Designing a nanobody against a bifunctional adenosylcobalamin biosynthesis protein

The site on this bacterial enzyme mixes greasy helical faces with loops bearing prolines, hydroxyls and acids. A binder has to cover the nonpolar surface without crowding it or stranding polar groups away from water. These binding labels rest on computed assessments of predicted structures, so neither structures nor outcomes are measured.

Target: MTATLVLGGARSGKTGHALELARASGLTKFMIVTAPALDRSMASRIARHRAERENDTWTVFEEETDIARLLRRIARPDRVVVIDCLTLWLSNLFFQDRDLSHEAEQLAAALAEAEGQIVAISNEIGLGVSPPTQLGNDFRDAQGLINQRIARACTQVVFVAAGLPLKLK

Starting nanobody: QVQLVESGGGLVQAGGSLRLSCAASGFTLVDAISAWYRQAPGKEREWVAAIAMYGSSTKYADSVKGRFTISRDNAKNTVYLQMNSLKPEDTAVYYCYVMFDGDYWGQGTQVTVSA

A model of the two together, with the target as the first chain:
């Protein structure tokens, strides 16, 4: 079992790297798209279209919040599951007033139990200047803590900058 | 360059309505959390409402829940605050805030609610 967390800023190339890892696995490819319902069908279409341009077939699941439960159901030794992405997942939870620490622990547990290969995509937003607002600080703090917890559960952590991966773990 | 341009403030009588607008340029608002803040004379700036990335999920401060509505028009790259049933206590400078690859603030627009 290999679980990789792929981190990077906006337009860093992190999604492309995650797709490359999935292709290199040689496994049957699954994707969990966490985009909210209003944009979900477009996000699923974009993700599938990108993957199909690489001559690969993907099975796409749409899940805004319960990705740990979905991961337990679909992760198998012959599969790679890409989660696109934890940043949108966190946003969904945050605006639904979910217990973010509890949700992070549930996902970490699912990653530790999962069979096959998992690639999770997340933004690294803790590098910017802290905002003077409580809302902005709360979200950044939550993203950072979730990234730390998930990184501990993953077997590999890669930071992508300017399209270039840097292995952190 | 990211810019936020607020409009729609003014003087209104209690019970009235105003619609604030915040037009964004230099990035796509759907990729950001957007919010409104306000600052009354002699008080600290306080959060009013927020709207999520990529969707229409919203949060409101208790003092405005049921009266104010935040929304986003992706085609116009603009976030709005519809303010109904205005009270003198709503008098403040209202600021547009966006969290994207950094924190961005508008210059503020004055809302004055007279008795």
């Amino acid at each position: 079992m290999t679980a990789t967390l792929v981190l990077g800023g906006a337009r860093s190339g992190k999604t492309g790297h995650a797709l490359e890892l999935a292709r290199a696995s040689g496994l049957t490819k699954f994707m969990i798209v966490t985009a909210p319902a209003l944009d979900r069908s477009m996000a699923s279409r974009i993700a599938r279209h990108r993957a199909e341009r690489e001559n690969d077939t993907w099975t796409v699941f749409e899940e805004e919040t319960d990705i740990a439960r979905l991961l337990r159901r679909i992760a198998r030794p012959d599969r790679v599951v890409v989660i696109d992405c934890l940043t949108l997942w966190l946003s969904n939870l945050f605006f639904q007033d979910r217990d973010l620490s509890h949700e992070a622990e549930q996902l970490a547990a699912a990653l530790a139990e999962a069979e096959g290969q998992i690639v999770a995509i997340s933004n690294e937003i803790g590098l910017g200047v802290s905002p003077p607002t409580q809302l902005g600080n709360d979200f950044r703090d939550a993203q950072g803590l979730i990234n730390q917890r998930i990184a501990r559960a993953c077997t590999q952590v890669v930071f992508v900058a300017a399209g270039l991966p840097l292995k952190l773990k | 360059q990211v810019q936020l341009v607020e409009s729609g403030g003014g003087l209104v009588q209690a019970g009235g309505s105003l619609r604030l607008s915040c037009a964004a340029s230099g990035f796509t608002l759907v990729d950001a959390i957007s919010a409104w803040y306000r600052q009354a004379p002699g008080k600290e700036r306080e959060w009013v409402a927020a709207i999520a990335m990529y969707g229409s999920s919203t949060k409101y401060a208790d003092s405005v829940k049921g009266r104010f509505t935040i929304s986003r028009d992706n085609a116009k790259n603009t976030v709005y605050l519809q303010m109904n049933s205005l009270k003198p206590e709503d008098t403040a400078v209202y600021y547009c805030y966006v969290m994207f690859d950094g924190d961005y603030w508008g210059q503020g627009t004055q809302v004055t609610v007279s008795a």

Numbering is sequential along each chain, not by an antibody scheme. Substituted residues belong to the binder, and the residues they contact belong to the target. Each design is made from the running best, initially the starting nanobody, and compared with it.

Design 1. Y54F and T58F alter CDR2, where Y54 rests on P36 and L88 and T58 grazes F95. The pair is predicted to weaken binding and is dropped. No reliable pose emerges, leaving it unclear whether the missing hydroxyls or the added ring are responsible.

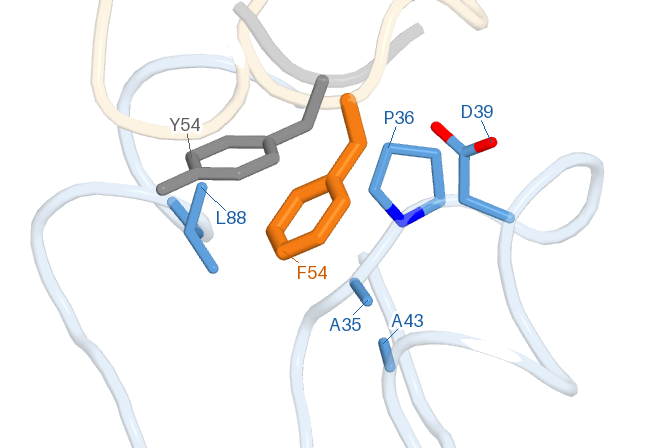
Y54F near target P36, D39 and L88, with the old side chain gray, the new one orange and target residues blue. Throughout, dashed lines are the polar contacts of just the one model drawn; some don't hold up in repeat predictions, and the text doesn't count them.

Design 2. S56T and S57Y replace CDR2 serines that skim L38 and lie against F95, respectively. The modelled interface improves, making this the running best. T56 packs against L38, while Y57 reaches P36, N92, F95 and Q96 and hydrogen-bonds to E64. Tyrosine probably suits this mixed patch by offering both a broad ring and a polar tip.

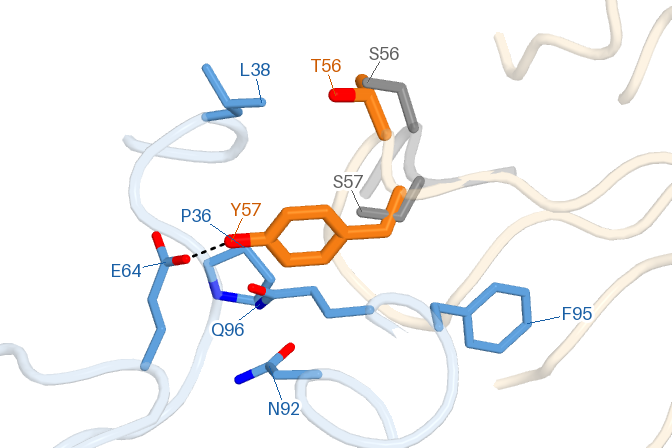
S57Y and S56T with target P36, L38, E64 and F95.

Design 3. Y54S removes a ring lying on P36, M42 and L88, and Y97F removes the CDR3 hydroxyl from a residue that hydrogen-bonds to T133. Together they are expected to hurt and are discarded. S54 only brushes L88 and N92, while F97 packs on T133 without the bond. Either loss could outweigh a new backbone bond from binder M53 to target S91.

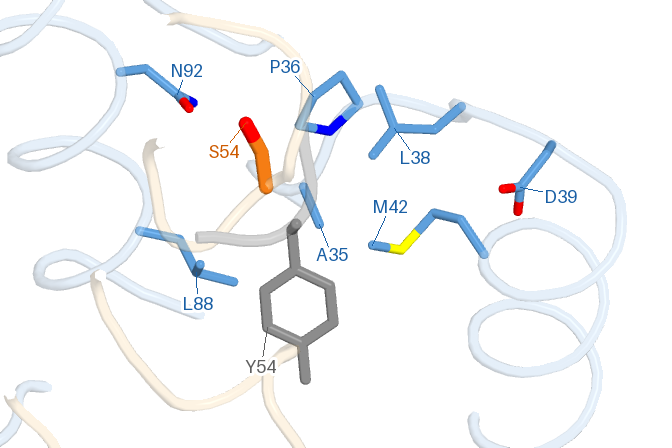
Y54S with target P36, M42, L88 and N92.

Design 4. M53I and Y57L change the CDR2 methionine spanning T87, L88 and F139, and the tyrosine linking F95 to E64. The modelled interface deteriorates, so both are set aside. I53 meets only L88 and S91, L57 keeps only F95, and binder Y97 loses target T133. Shorter, branched side chains appear to lack the necessary reach.

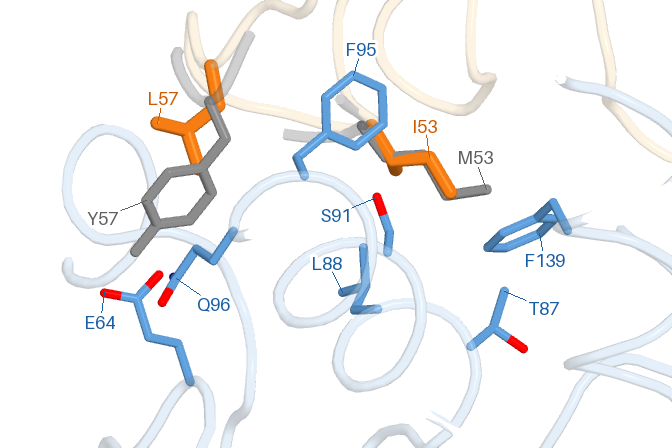
M53I and Y57L with target E64, L88, F95 and F139.

Design 5. V30L, in CDR1, enlarges a residue barely reaching D39 and M42. G55F adds a ring where glycine skims P36, and Y57S removes the ring over N92, F95 and Q96. The combination is predicted to be harmful and is not kept. The pose shifts, L30 remains peripheral, and F55 covers P36 and L38. That gain may not repay the loss of tyrosine's packing and E64 bond.

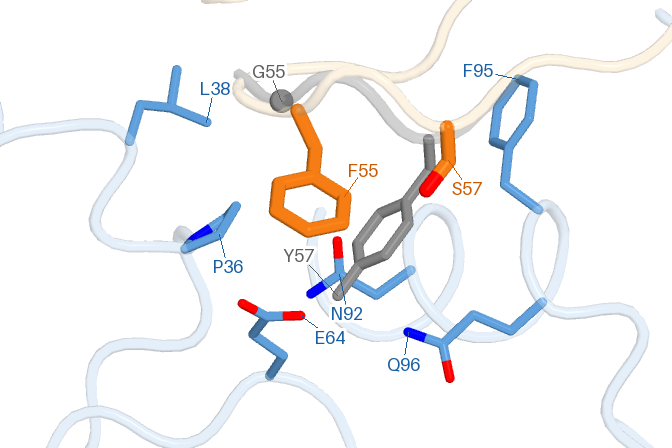
Y57S and G55F with target P36, L38, E64 and F95.

Design 6. A52W enlarges a CDR2 alanine sitting against F95, and G102T replaces a CDR3 glycine at the edge of R140. This is predicted to be severely damaging, and the running best stands. No dependable pose results. Tryptophan may not fit where a methyl already touches the helix, though losing glycine could also strain CDR3.

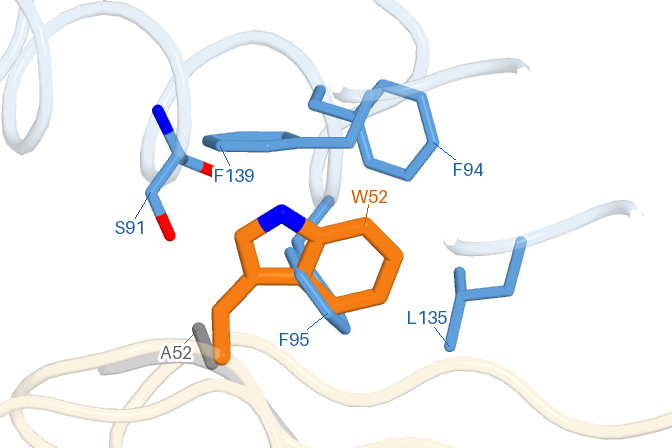
A52W, laid onto the earlier pose, with target S91, F95 and F139.

Design 7. Y54A takes away the ring on P36, M42 and L88, while T56Y adds one where threonine meets L38. The pair is predicted to strengthen binding and becomes the running best. A54 has only glancing contacts, but Y56 covers P36 and hydrogen-bonds to E64. Binder M53 loses target F139 and gains a backbone bond to S91. Since a ring at 54 proves dispensable here, suspicion in design 3 shifts toward Y97F.

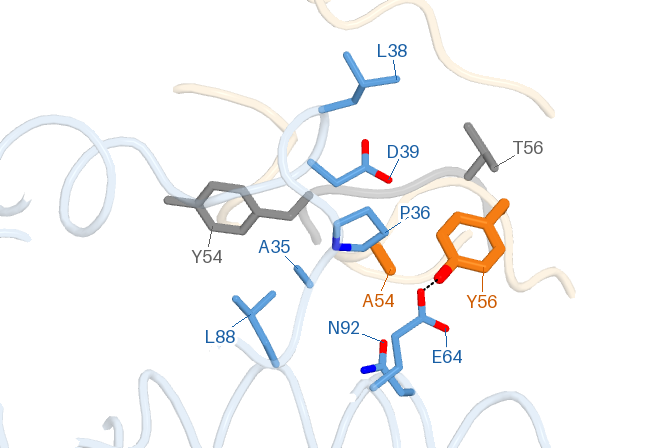
Y54A and T56Y with target P36, L38, E64 and L88.

Design 8. D31T replaces a CDR1 aspartate touching S41, and G55D puts an acid where glycine grazes D39. These substitutions are expected to hurt badly and are abandoned. The model finds no convincing pose. Repulsion from target D39 is plausible, as is a need for glycine's flexibility in the turn.

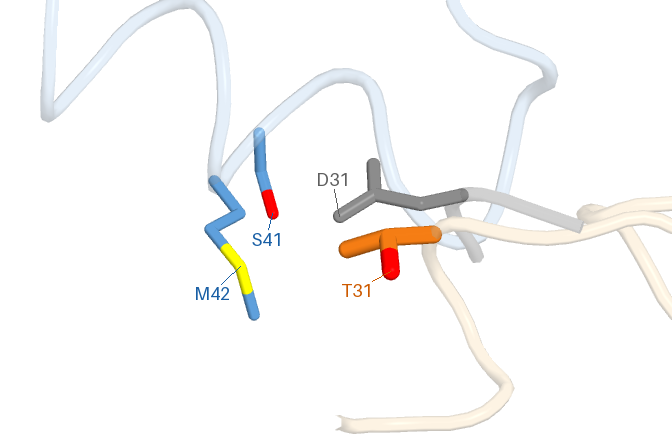
D31T beside target S41 and M42.

Design 9. M99L and D103F alter CDR3, where M99 lies on G136 and F139 and D103 lies on P131 and P132. They are predicted to be advantageous and join the running best. L99 preserves methionine's contacts, F103 extends over V129 as well as both prolines, and binder D101 now meets target A10. A ring likely suits this nonpolar loop better than a carboxylate, which is costly to strip of water.

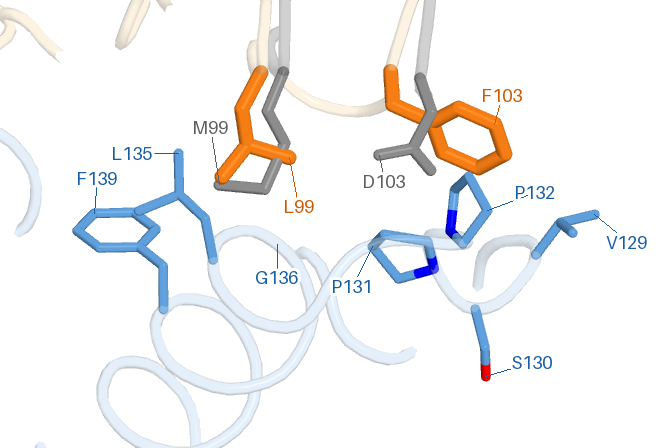
D103F and M99L with target V129, P131, P132 and F139.

Design 10. D31I, A54G and Y56T change an aspartate now without a steady partner, an alanine on P36, and the tyrosine touching P36 and E64. The trio is predicted to be helpful and becomes the running best. I31 has no stable contact either, G54 barely reaches the target, and T56 keeps the E64 bond. Binder L99 gains target P131, but binder K59 and R72 lose polar links to target F94 and D39. The contacts do not readily explain the gain.

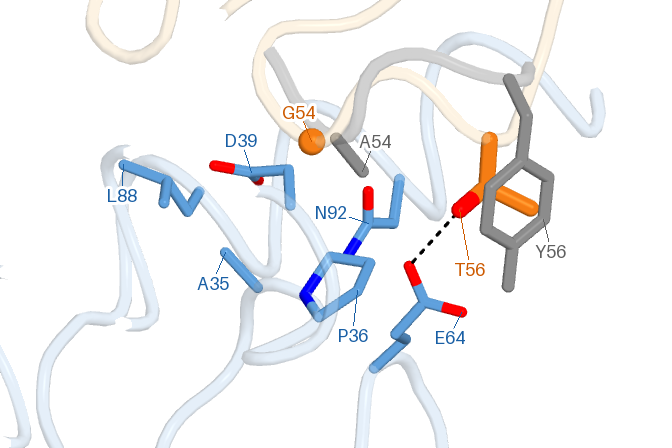
Y56T and A54G with target P36, E64 and N92.

Design 11. S34N changes a CDR1 serine with no consistent target contact, and F100Y adds a hydroxyl to a CDR3 ring skimming I125. The modelled interface deteriorates sharply, and neither is retained. Neither new residue finds a steady partner, the pose shifts, and binder L99 leaves target P131. The effect may be indirect, through loop shape.

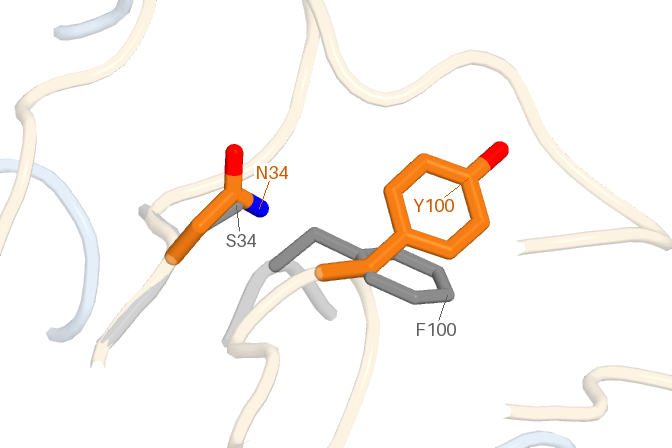
F100Y and S34N, with the old binder laid onto the new pose and no target residue close enough to draw.

Design 12. M53Q makes polar a side chain packed against T87, L88, S91 and F139, while L99M restores methionine beside P131, G136 and F139. The pair is predicted to weaken binding greatly and is rejected. No trustworthy pose remains. Because methionine served at 99 earlier, the likelier cause is an amide in the largely nonpolar pocket around 53.

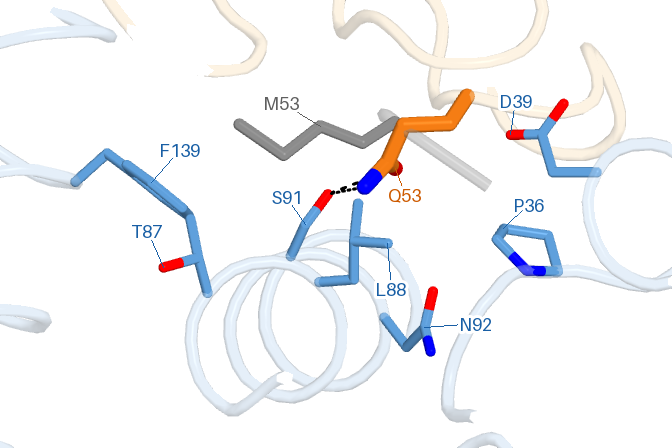
M53Q with target T87, L88, S91 and F139.

Design 13. I33V shortens the CDR1 residue bridging F95 and F139, and F103M replaces the ring over V129, P131 and P132. The result is predicted to be very harmful, leaving the running best unchanged. The nanobody docks differently, with V33 reaching only F95 and M103 moving to I125. Loosening both nonpolar patches at once probably unsettles the pose.

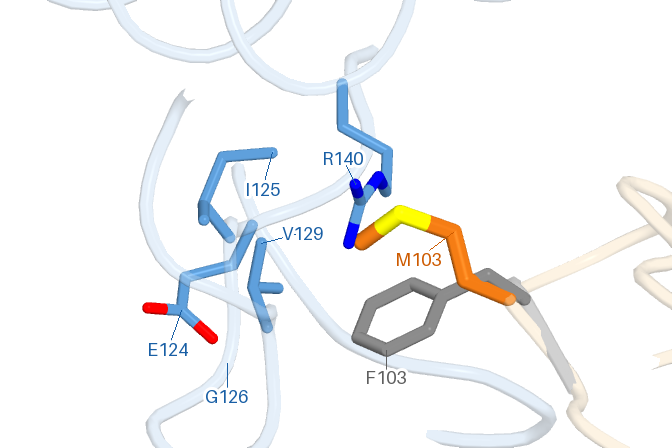
F103M near target I125 and V129, with the old binder laid onto the new pose.

Design 14. I51K introduces charge at a CDR2 residue grazing F95, and A52F enlarges the alanine against S91 and F95. They are expected to hurt severely and are not carried forward. No credible pose is found. As in design 6, a ring at 52 may crowd the helix, although lysine could also disturb the nanobody's core.

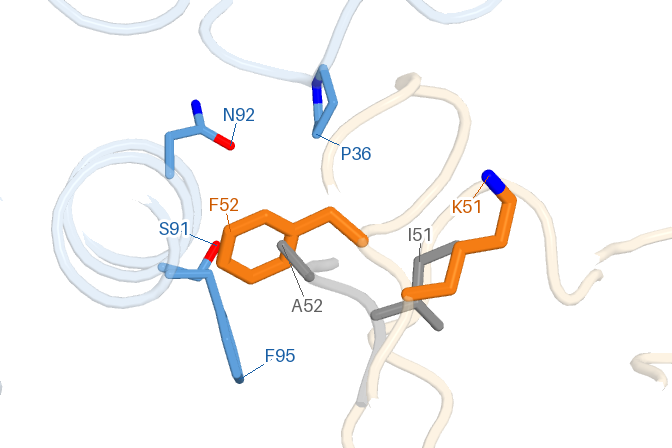
A52F and I51K with target S91, N92 and F95.

Design 15. A35L enlarges a CDR1 alanine just within reach of L135, and Y97R replaces the tyrosine that packs and bonds with T133. The prediction is for heavy damage, so both are dropped. With no reliable pose, the cause is uncertain: leucine may lack room, or arginine may be a poor stand-in for the ring and its hydroxyl.

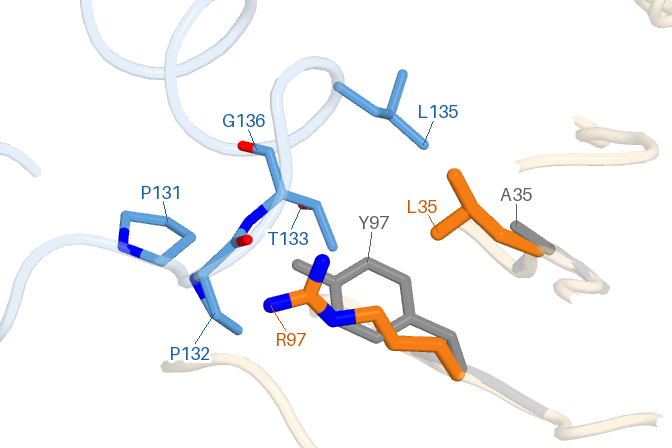
Y97R and A35L, laid onto the earlier pose, with target P132, T133 and L135.

Design 16. Y57G strips the ring from N92, F95 and Q96, Y97F deletes the hydroxyl bonded to T133, and D101T replaces a CDR3 aspartate bonded to the backbone of A10. The modelled interface deteriorates greatly, and the running best stays. G57 hardly reaches F95, F97 still packs on T133, and T101 touches A10 and I125, but both hydrogen bonds vanish. These losses probably add up, despite some new contacts elsewhere.

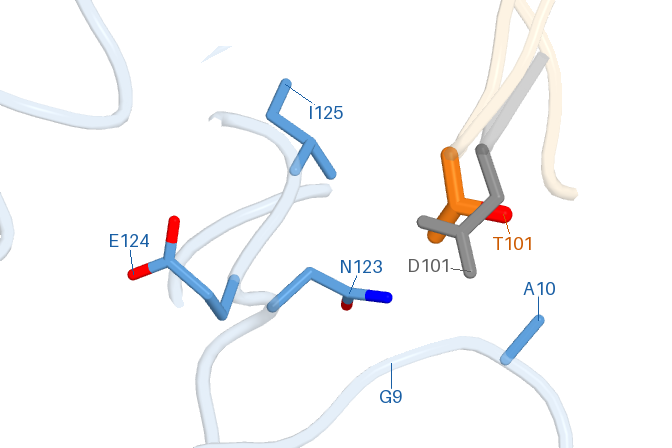
D101T with target G9, A10 and I125.

Design 17. T28S trims a CDR1 threonine brushing S41, and F103R puts a charge in place of the ring on V129, P131 and P132. This is predicted to weaken binding greatly and is discarded. In a different pose, S28 has no steady contact and R103 only skims E124 and R140. Losing the ring's fit to the proline loop seems the likelier cause, as design 13 also suggests.

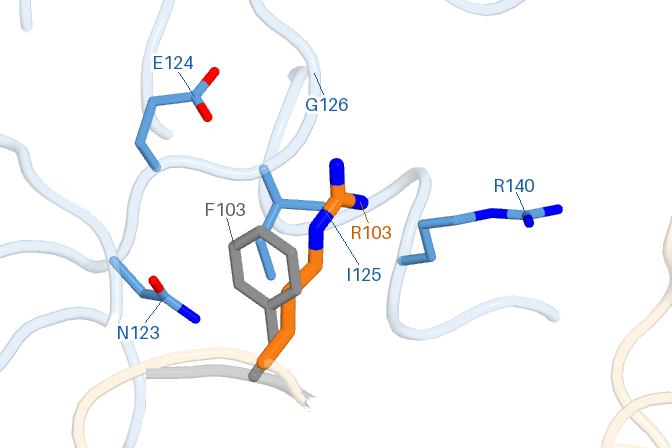
F103R near target E124 and R140, with the old binder laid onto the new pose.

The best overall is design 10, which differs from the start by D31I, Y54G, S56T, S57Y, M99L and D103F. Its interface is confidently modelled, and it is predicted to bind far better than the starting nanobody.

Final nanobody: QVQLVESGGGLVQAGGSLRLSCAASGFTLVIAISAWYRQAPGKEREWVAAIAMGGTYTKYADSVKGRFTISRDNAKNTVYLQMNSLKPEDTAVYYCYVLFDGFYWGQGTQVTVSA

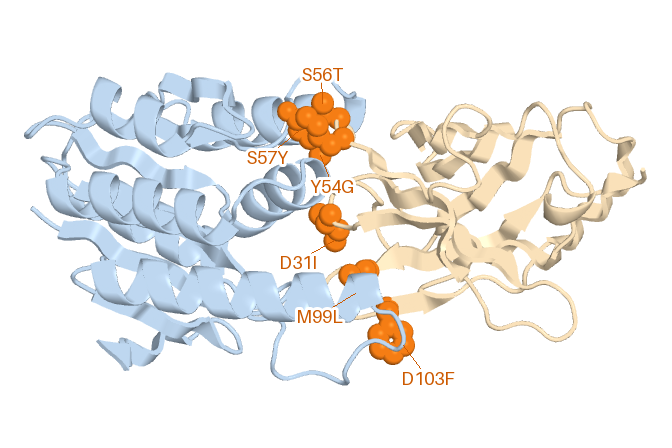
The final complex, target pale blue and binder pale orange, with side chains that differ from the start as orange spheres.

Because substitutions were made in groups, the lessons for single positions are inferences. The predictions favor close nonpolar coverage of target L88, F95 and F139, supplied by binder I33, small alanines at 50 and 52, a long methionine at 53, L99 and a tyrosine at 57. Over the target loop from V129 to T133, they favor phenylalanine at binder 103, supported by framework Y37 and W105.

Polar groups are favored where they have partners. Binder T56 pairs with target E64, K59 with D97, N74 with D39, Y97 with T133, and D101 with the backbone of A10. Position 54 can be small, and glycine is the safest choice at 55. The predictions argue against rings at 52, branched or polar replacements at 53, smaller side chains at 57, loss of the tyrosine at 97, and flexible or charged residues at 103.